The target, a VOC domain-containing protein from an unclassified Pseudoalteromonas: MIYLTLNSNNFKETKEFYCTTLSLFKAQSDTRLICLAGELILDLDGSCPCAEFGIHIGDKQITILKTLEKTGVVYSFEINIAGDFLELIDPSGNKVGIWAHGGSIK

The starting binder, an antibody Fv: VH: EVKLEESGGGLVQPGGSMKLSCVASGFTFSNVWMNWVRQSPEKGLDWVAEIGTKTFNYVTHYAESVKGRFTISRDDSKNSVYLQMNNLRPEDTGIYYCTPFVNYKRYWGQGTLVTVSA VL: DVVMTQTPLSLPVSLGDQASISCRSSQSLAGSPYAKVLHWFLQKPGQSPKLLIYKISDRFSGVPERFSGSGSGTDFTLKISRVEAEDLGVYFCSQLLEDGLTFGGGTKLEIK

A model of the two together, with the target as the first chain:
């Protein structure tokens, strides 16, 4: 089990970002999020510095990207030889990288 | 600040054609799917068309009532979305809005009036 | 297509009254990757629709606290705790699911 503490100045919006917009986590509480795909827990804390972290998601990247675009969430996206890399800033300012295993978005 | 400016509406006879335009600002236009929605007294608000981004190969979808007659397109270099309307019918009369979602919020411009009448 | 049914169609009120507007979807909005994409708009005469509530219950910037949204599944409600003259107009709900964007038929809030 891996725990990561994220800076959060807006628990509600940050929870909704990870659990609803990305659909990669579910909330255990207003400040603790459990990754659906692996052994990762996010703890939201208003007193820590902003974090940078990445998640490898396998085949879900195209679905996430479509949701981001249709809901207008800001992102940047890079295609390179190592794979496709989707970079986001969450509502609290944390940087989240999402990397698809070996695939291009088609 | 999200801003949308629709234009190109007017009076046209049945069977005629018209092209609507919408210029957008205040968000990253190239990352957002764009929609046209129209409003009439008889039908209220009804969705007309959507167009995806370059990443989704600019895929388009249309309401059944307009398929084959309307074409949505976009120009990301001009932050603009367009609606080409052909073979217009009286039931196409209404105020046309371009309506993106930006950060879970749907925005509206002032709309452009299309009147299809003999 | 998801049908959005709004009631009532017309809601006559006196200033200061509480008002309640219902929106019902033919299909549950829960569990979708677009979950909570339920909006409320106000359209005043001669104007375009303007956003009031997004994500079921979040007030847009500048919207007074007398407006509140609630609901889940298929049933959603907009409440106005004390109606003011500037609140008069037509209220619409809308939703987005994978298969499209649809709108309620509108509720006209008007003075008795």

The site comprised two helical stretches of the target, K12 to T21 and L65 to T71, and the adjoining loop and strand from G72 to F77. Binder residues are marked HC (heavy chain) or LC (light chain) and numbered sequentially along each chain; unmarked residues belong to the target. All structures and effects on binding came from computational prediction, and none was measured.

Mutant 1 was HC V32->I + HC F101->I, in CDR-H1 and CDR-H3. The old residues had no contacts to assign, since the starting design could not be placed reliably on the target. The prediction was improved binding. HC I32 now rested on G72 and HC I101 on T71, suggesting that branched aliphatic side chains suited the end of this helix. Both edits were carried forward.

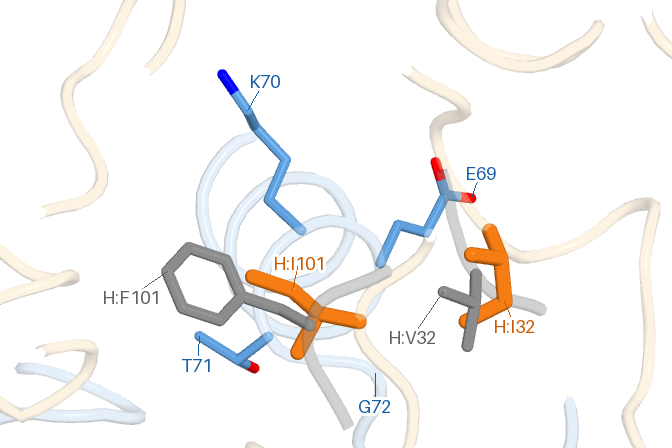
HC V32->I + HC F101->I near T71 and G72, with old side chains gray, new ones orange and target residues blue. Only one of the repeated predictions is pictured each time, with dashes for its possible hydrogen bonds; the discussion ignores those that don't recur across predictions.

Mutant 2 was HC F56->A + HC Y104->N + LC K55->R. HC F56 had lain against I62, L65, K66 and E69. HC Y104 had hydrogen-bonded to T21 and packed against T71 and V73, while LC K55 had formed a salt bridge with E13. Its predicted binding fell below the best design so far. No reliable pose emerged, perhaps because two aromatic packing surfaces had gone at once.

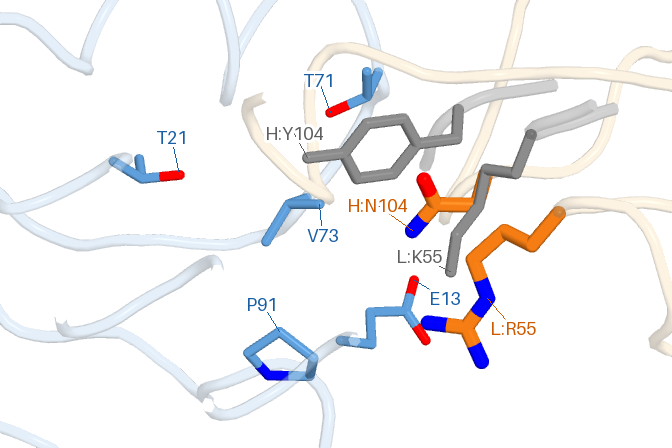
HC Y104->N + LC K55->R, with E13, T21, T71 and V73.

Mutant 3 combined HC T55->D + HC F56->Y + HC V102->D + LC L96->R. Beside HC F56 in CDR-H2, HC T55 had grazed L65 and E69; HC V102 had grazed T71 and G72, and LC L96 had leaned on K70. Affinity was predicted to fall sharply, and the binder's placement became uncertain. An acid near E69 and a base near K70 could each have met repulsion.

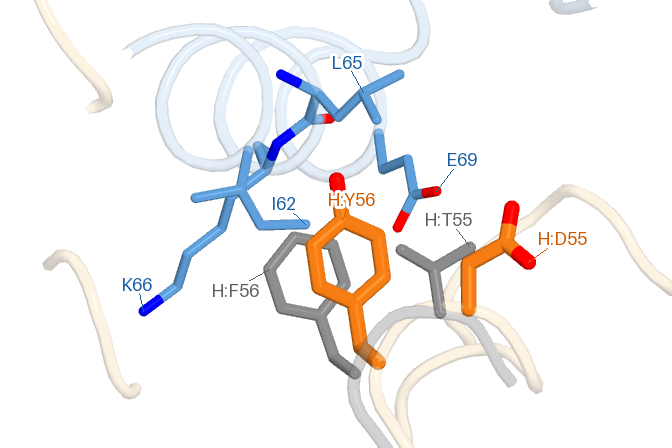
HC T55->D + HC F56->Y laid onto the earlier pose, beside L65, K66 and E69.

Mutant 4 was LC Y34->W + LC D99->E. LC Y34, in CDR-L1, had covered T67, K70 and T71, while LC D99 had only brushed K70. The edits were expected to leave affinity about the same. LC W34 covered K66, T67 and K70 and hydrogen-bonded to T67, but LC E99 made no lasting contact and LC E98 lost a backbone hydrogen bond to K70. Gains and losses may have cancelled, and neither edit was kept.

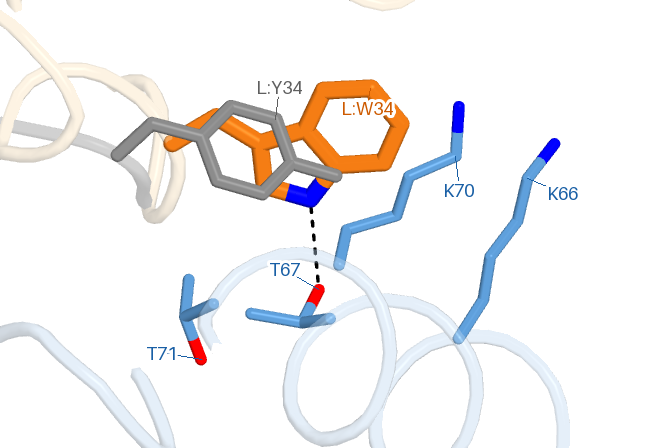
LC Y34->W, with K66, T67, K70 and T71.

Mutant 5 was HC T53->I + LC Y34->F. HC T53, in CDR-H2, had touched and hydrogen-bonded to E69, and LC Y34 had lain over T67, K70 and T71. Modelling indicated greatly impaired binding, with no dependable pose. Each edit removed a hydroxyl, but only the threonine had a hydrogen bond to the target, making its loss the likelier cause.

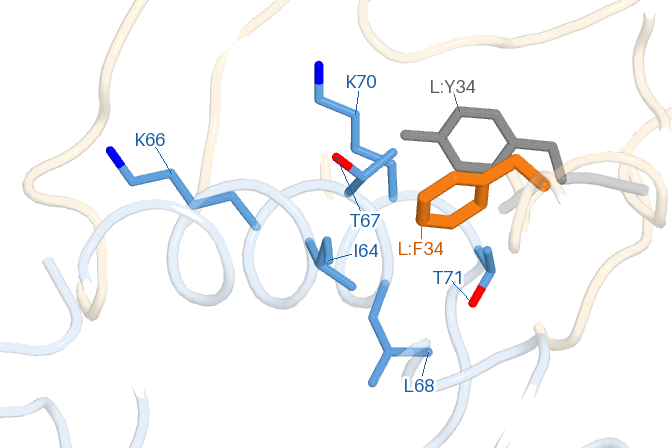
LC Y34->F beside T67, K70 and T71.

Mutant 6, HC E50->G + HC T53->V, changed the same partner of E69 along with a glutamate that had formed a salt bridge with K70. The calculation placed it far below the best design so far and gave no clear pose. Valine matches threonine in shape but lacks its hydroxyl, and glycine has no side chain, so two polar anchors were probably lost.

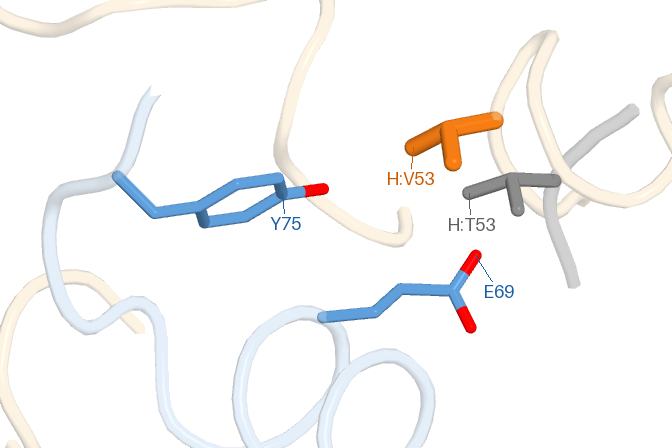
HC T53->V, with E69 and Y75.

Mutant 7 was HC I101->N + HC Y104->P + LC P33->D. HC I101 had rested on T71 and LC P33 on T67, and HC Y104 had shared a backbone hydrogen bond with T71. Predicted affinity dropped steeply, and the complex had no settled arrangement. Proline lacks both an aromatic ring and a backbone NH, which could explain this, although the other edits may have contributed.

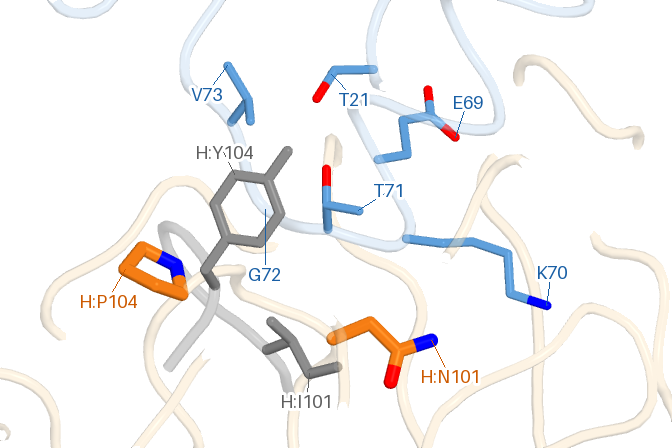
HC I101->N + HC Y104->P laid onto the earlier pose, near T21, T71 and V73.

Mutant 8 was HC F56->H + LC Y34->F. The HC ring had contacted I62, L65, K66 and E69, and the LC ring T67, K70 and T71. Incorporating the pair was predicted to boost affinity. HC H56 stayed against L65 and K66 and added a hydrogen bond to E69, while LC F34 kept the tyrosine's packing. Elsewhere, HC N31 gained a hydrogen bond to the Y75 backbone and HC Y104 lost its bond to T21.

Histidine plausibly suited a patch that was part hydrophobic and part charged. The tolerance of LC F34 also pointed to HC T53->I as the trouble in mutant 5. This became the best design so far.

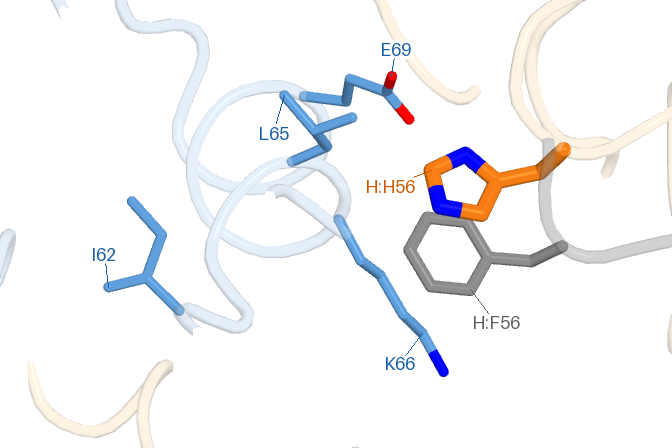
HC F56->H, with I62, L65, K66 and E69.

Mutant 9 was HC N103->G + HC Y104->K + LC L96->W. The two CDR-H3 residues had paired backbone to backbone with G72 and T71 respectively, and LC L96 had touched K70. Computed binding was much weaker, with no trustworthy pose. Glycine may have loosened the loop, or tryptophan crowded K70, but the effects could not be separated.

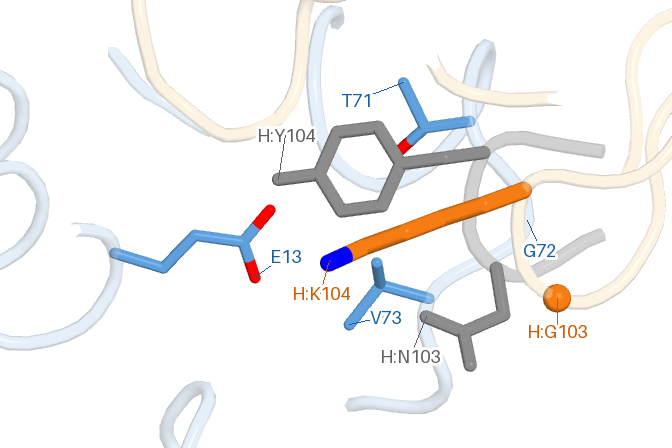
HC N103->G + HC Y104->K, with T71, G72 and V73.

Mutant 10, HC I32->Y + LC F34->D, replaced the side chain on G72 and the ring over T67, K70 and T71. The prediction put it far beneath the best design so far. HC Y32 touched E69 and G72 and hydrogen-bonded to the V73 backbone, whereas LC D34 held no stable contact. Losing the LC ring probably mattered more than those gains, though the bulkier HC residue may have had its own cost.

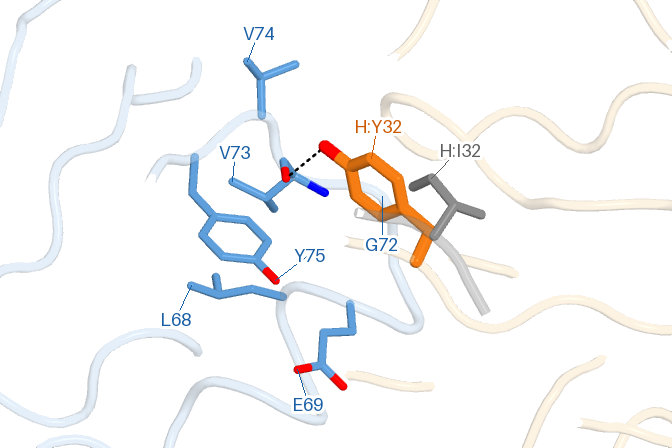
HC I32->Y, with E69, G72 and V73.

Mutant 11 was HC W33->D + LC L96->E. HC W33, in CDR-H1, had spanned K66, E69 and K70 and hydrogen-bonded to E69; LC L96, in CDR-L3, had also met K70. Affinity was expected to fall heavily, and no firm pose was found. Acids might seem natural partners for lysines, but these lysines apparently needed nonpolar cover along their carbon chains, and E69 may have repelled the aspartate.

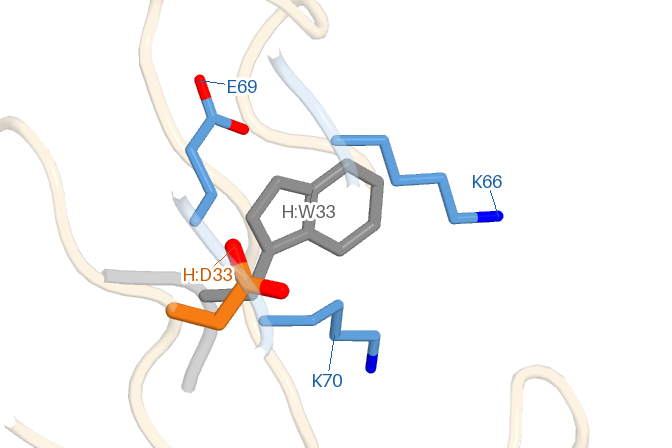
HC W33->D, with K66, E69 and K70.

Mutant 12, HC Y104->L + LC F34->N, exchanged one ring that had lain on T71 and V73 and another on T67, K70 and T71. The pair was predicted to reduce affinity. HC L104 preserved the tyrosine's contacts, but LC N34 only skimmed T67 and T71. This again suggested that a small polar residue could not replace the CDR-L1 ring.

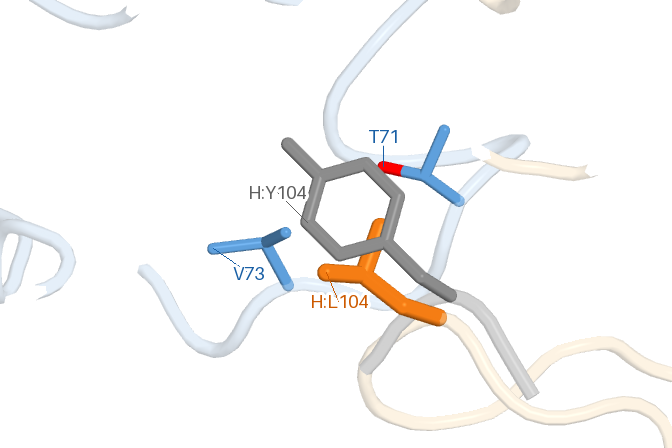
HC Y104->L, with T71 and V73.

Mutant 13 was HC I32->S + HC V102->I + LC P33->R. HC I32 had sat on G72, HC V102 had brushed T71 and G72, and LC P33 had sat on T67. Modelled binding was essentially unaltered. LC R33 kept the T67 contact and hydrogen-bonded to the T63 backbone, and CDR-L3 gained polar contacts with K66 and K70. HC I102 remained marginal, and HC S32 gave up G72, possibly offsetting the gains. The edits were not kept.

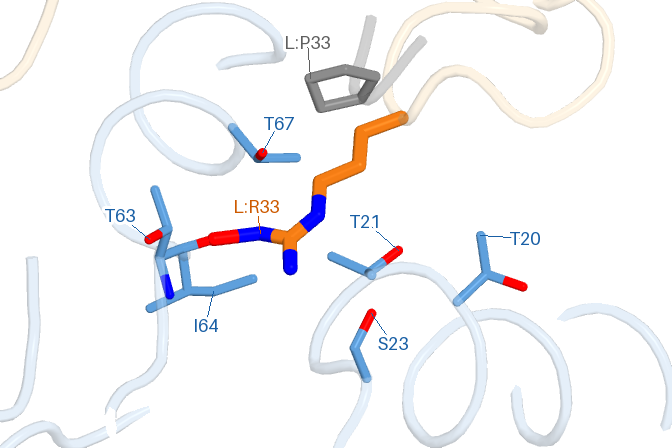
LC P33->R, with T63, I64 and T67.

Mutant 14 was HC N31->R + HC T55->S + LC K36->I. HC N31 had touched Y75 and bonded to its backbone, HC T55 had grazed L65 and E69, and LC K36 had formed a salt bridge with E16. Predicted binding rose above the best design so far.

HC R31 kept the bond to Y75, HC S55 hardly reached E69, and LC I36 settled against E16 and T20. In CDR-L2, LC K55 gained a salt bridge with E16 and LC D58 one with K12, while HC Y104 regained its bond to T21. One salt bridge seemed to have been profitably traded for packing and new charge pairs. All three edits were carried forward.

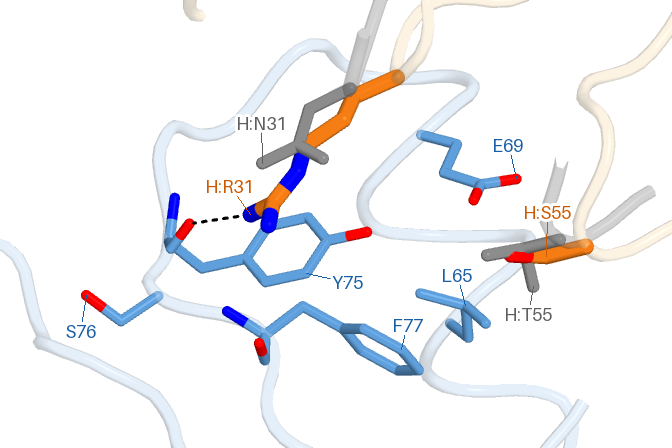
HC N31->R + HC T55->S, with L65, E69 and Y75.

Mutant 15, HC I101->N + LC I36->K, replaced the isoleucine on T71 and the one on E16 and T20. Affinity was predicted to fall. HC N101 still touched T71 and added a hydrogen bond to the K70 backbone. LC K36 recovered its salt bridge with E16, but the two new CDR-L2 bridges disappeared. The lysine may have competed with LC K55 for E16, and burying a polar asparagine may also have been costly.

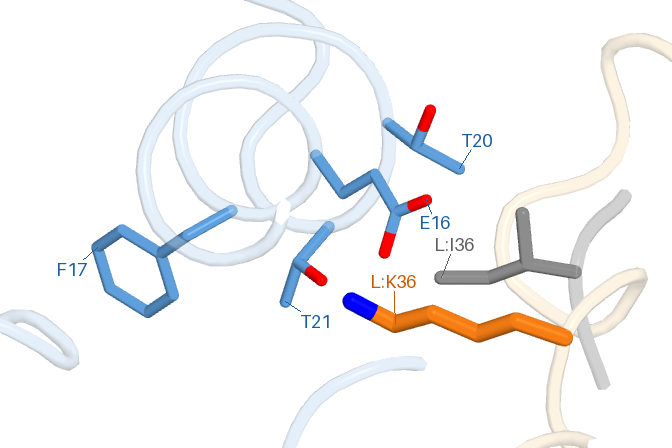
LC I36->K, with E16 and T20.

Mutant 16 was LC S32->T + LC L96->W. The serine had lightly touched T20, and the leucine had lain against K70. Together the edits were expected to reduce affinity greatly. Both new residues kept those contacts, and LC I36 reached T71, but LC F34 lost T71 and LC E98 lost its backbone bond to K70. Tryptophan may have displaced its neighbours, although these modest shifts did not explain so large a drop.

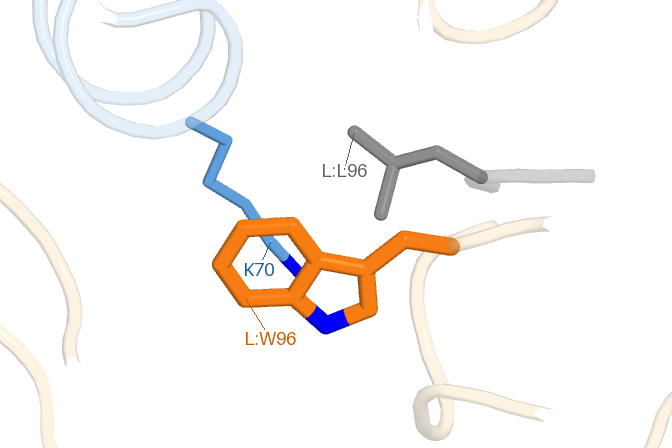
LC L96->W beside K70.

Mutant 17 was HC T53->I + HC Y104->R + LC S32->R. HC T53 had bonded to E69, HC Y104 had engaged T21, T71 and V73, and LC S32 had grazed T20. The prediction was severely impaired binding, without a credible pose. As in mutants 5 and 6, losing the hydroxyl beside E69 was a likely contributor, though it was never tested alone.

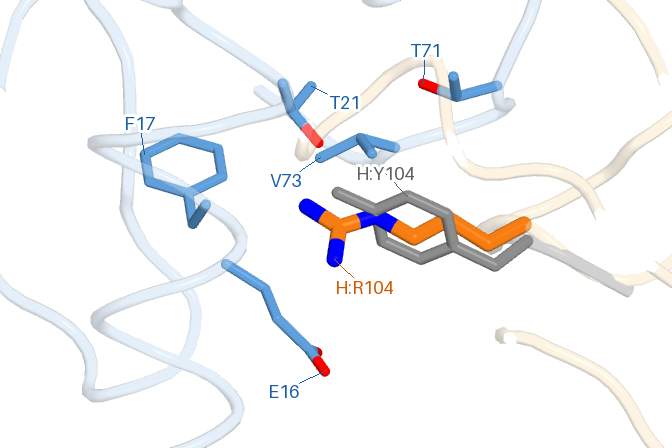
HC Y104->R laid onto the earlier pose, near T21, T71 and V73.

Mutant 18 was HC W33->Y + LC V37->L + LC S57->D + LC D99->E. HC W33 had covered K66, E69 and K70, while the LC residues had only just reached T71, K12 and K70 respectively. Computed binding surpassed the best design so far. HC Y33 lay against E69 and K70, with a backbone hydrogen bond to E69, and LC L37 packed against T71. LC D57 formed a salt bridge with K12, despite sitting near the like charge of E16, and LC E99 had no persistent contact. Longer reach and the added charge pair plausibly helped, and all four edits were kept.

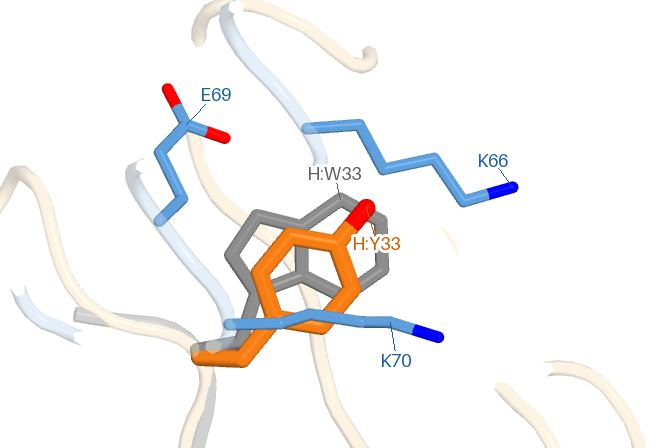
HC W33->Y, with K66, E69 and K70.

Mutant 18 was the best design overall, with a confidently modelled interface and far better predicted binding than the start: VH: EVKLEESGGGLVQPGGSMKLSCVASGFTFSRIYMNWVRQSPEKGLDWVAEIGTKSHNYVTHYAESVKGRFTISRDDSKNSVYLQMNNLRPEDTGIYYCTPIVNYKRYWGQGTLVTVSA VL: DVVMTQTPLSLPVSLGDQASISCRSSQSLAGSPFAILLHWFLQKPGQSPKLLIYKIDDRFSGVPERFSGSGSGTDFTLKISRVEAEDLGVYFCSQLLEEGLTFGGGTKLEIK

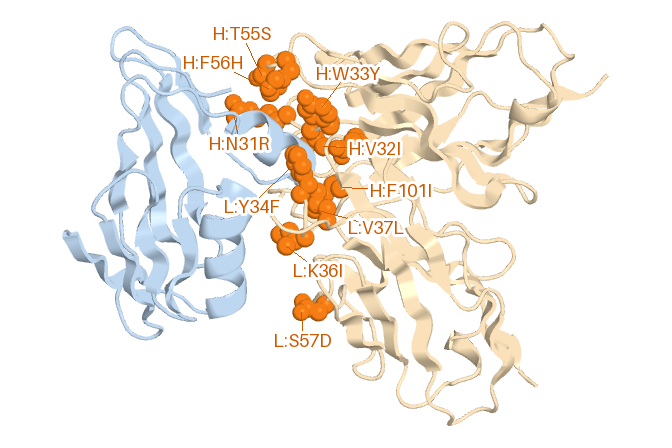
The final complex, with the target pale blue, the binder pale orange and side chains that differ from the start as orange spheres.

The predictions favored a binder that enclosed the target from L65 to G72. Packing came from aromatic rings at HC 33 and LC 34 and aliphatic side chains at HC 32, HC 101 and LC 37. Polar partners completed the fit: HC T53 and HC H56 for E69, HC E50 for K70, and LC E98 for K66. HC N103 and HC Y104 paired with the backbone of T71 and G72, and HC R31 reached that of Y75. At the other helix, the favored combination was isoleucine at LC 36 against T20, lysine at LC 55 for E13 and E16, and acids at LC 57 and LC 58 for K12.

Since edits always came in groups, the cautions remained inferences. The predictions disfavored small polar residues at HC 33 or LC 34, loss of the HC 53 hydroxyl or the HC 104 tyrosine, and charged or bulkier replacements for LC L96. Extra hydrogen bonds did not reliably compensate for lost nonpolar packing.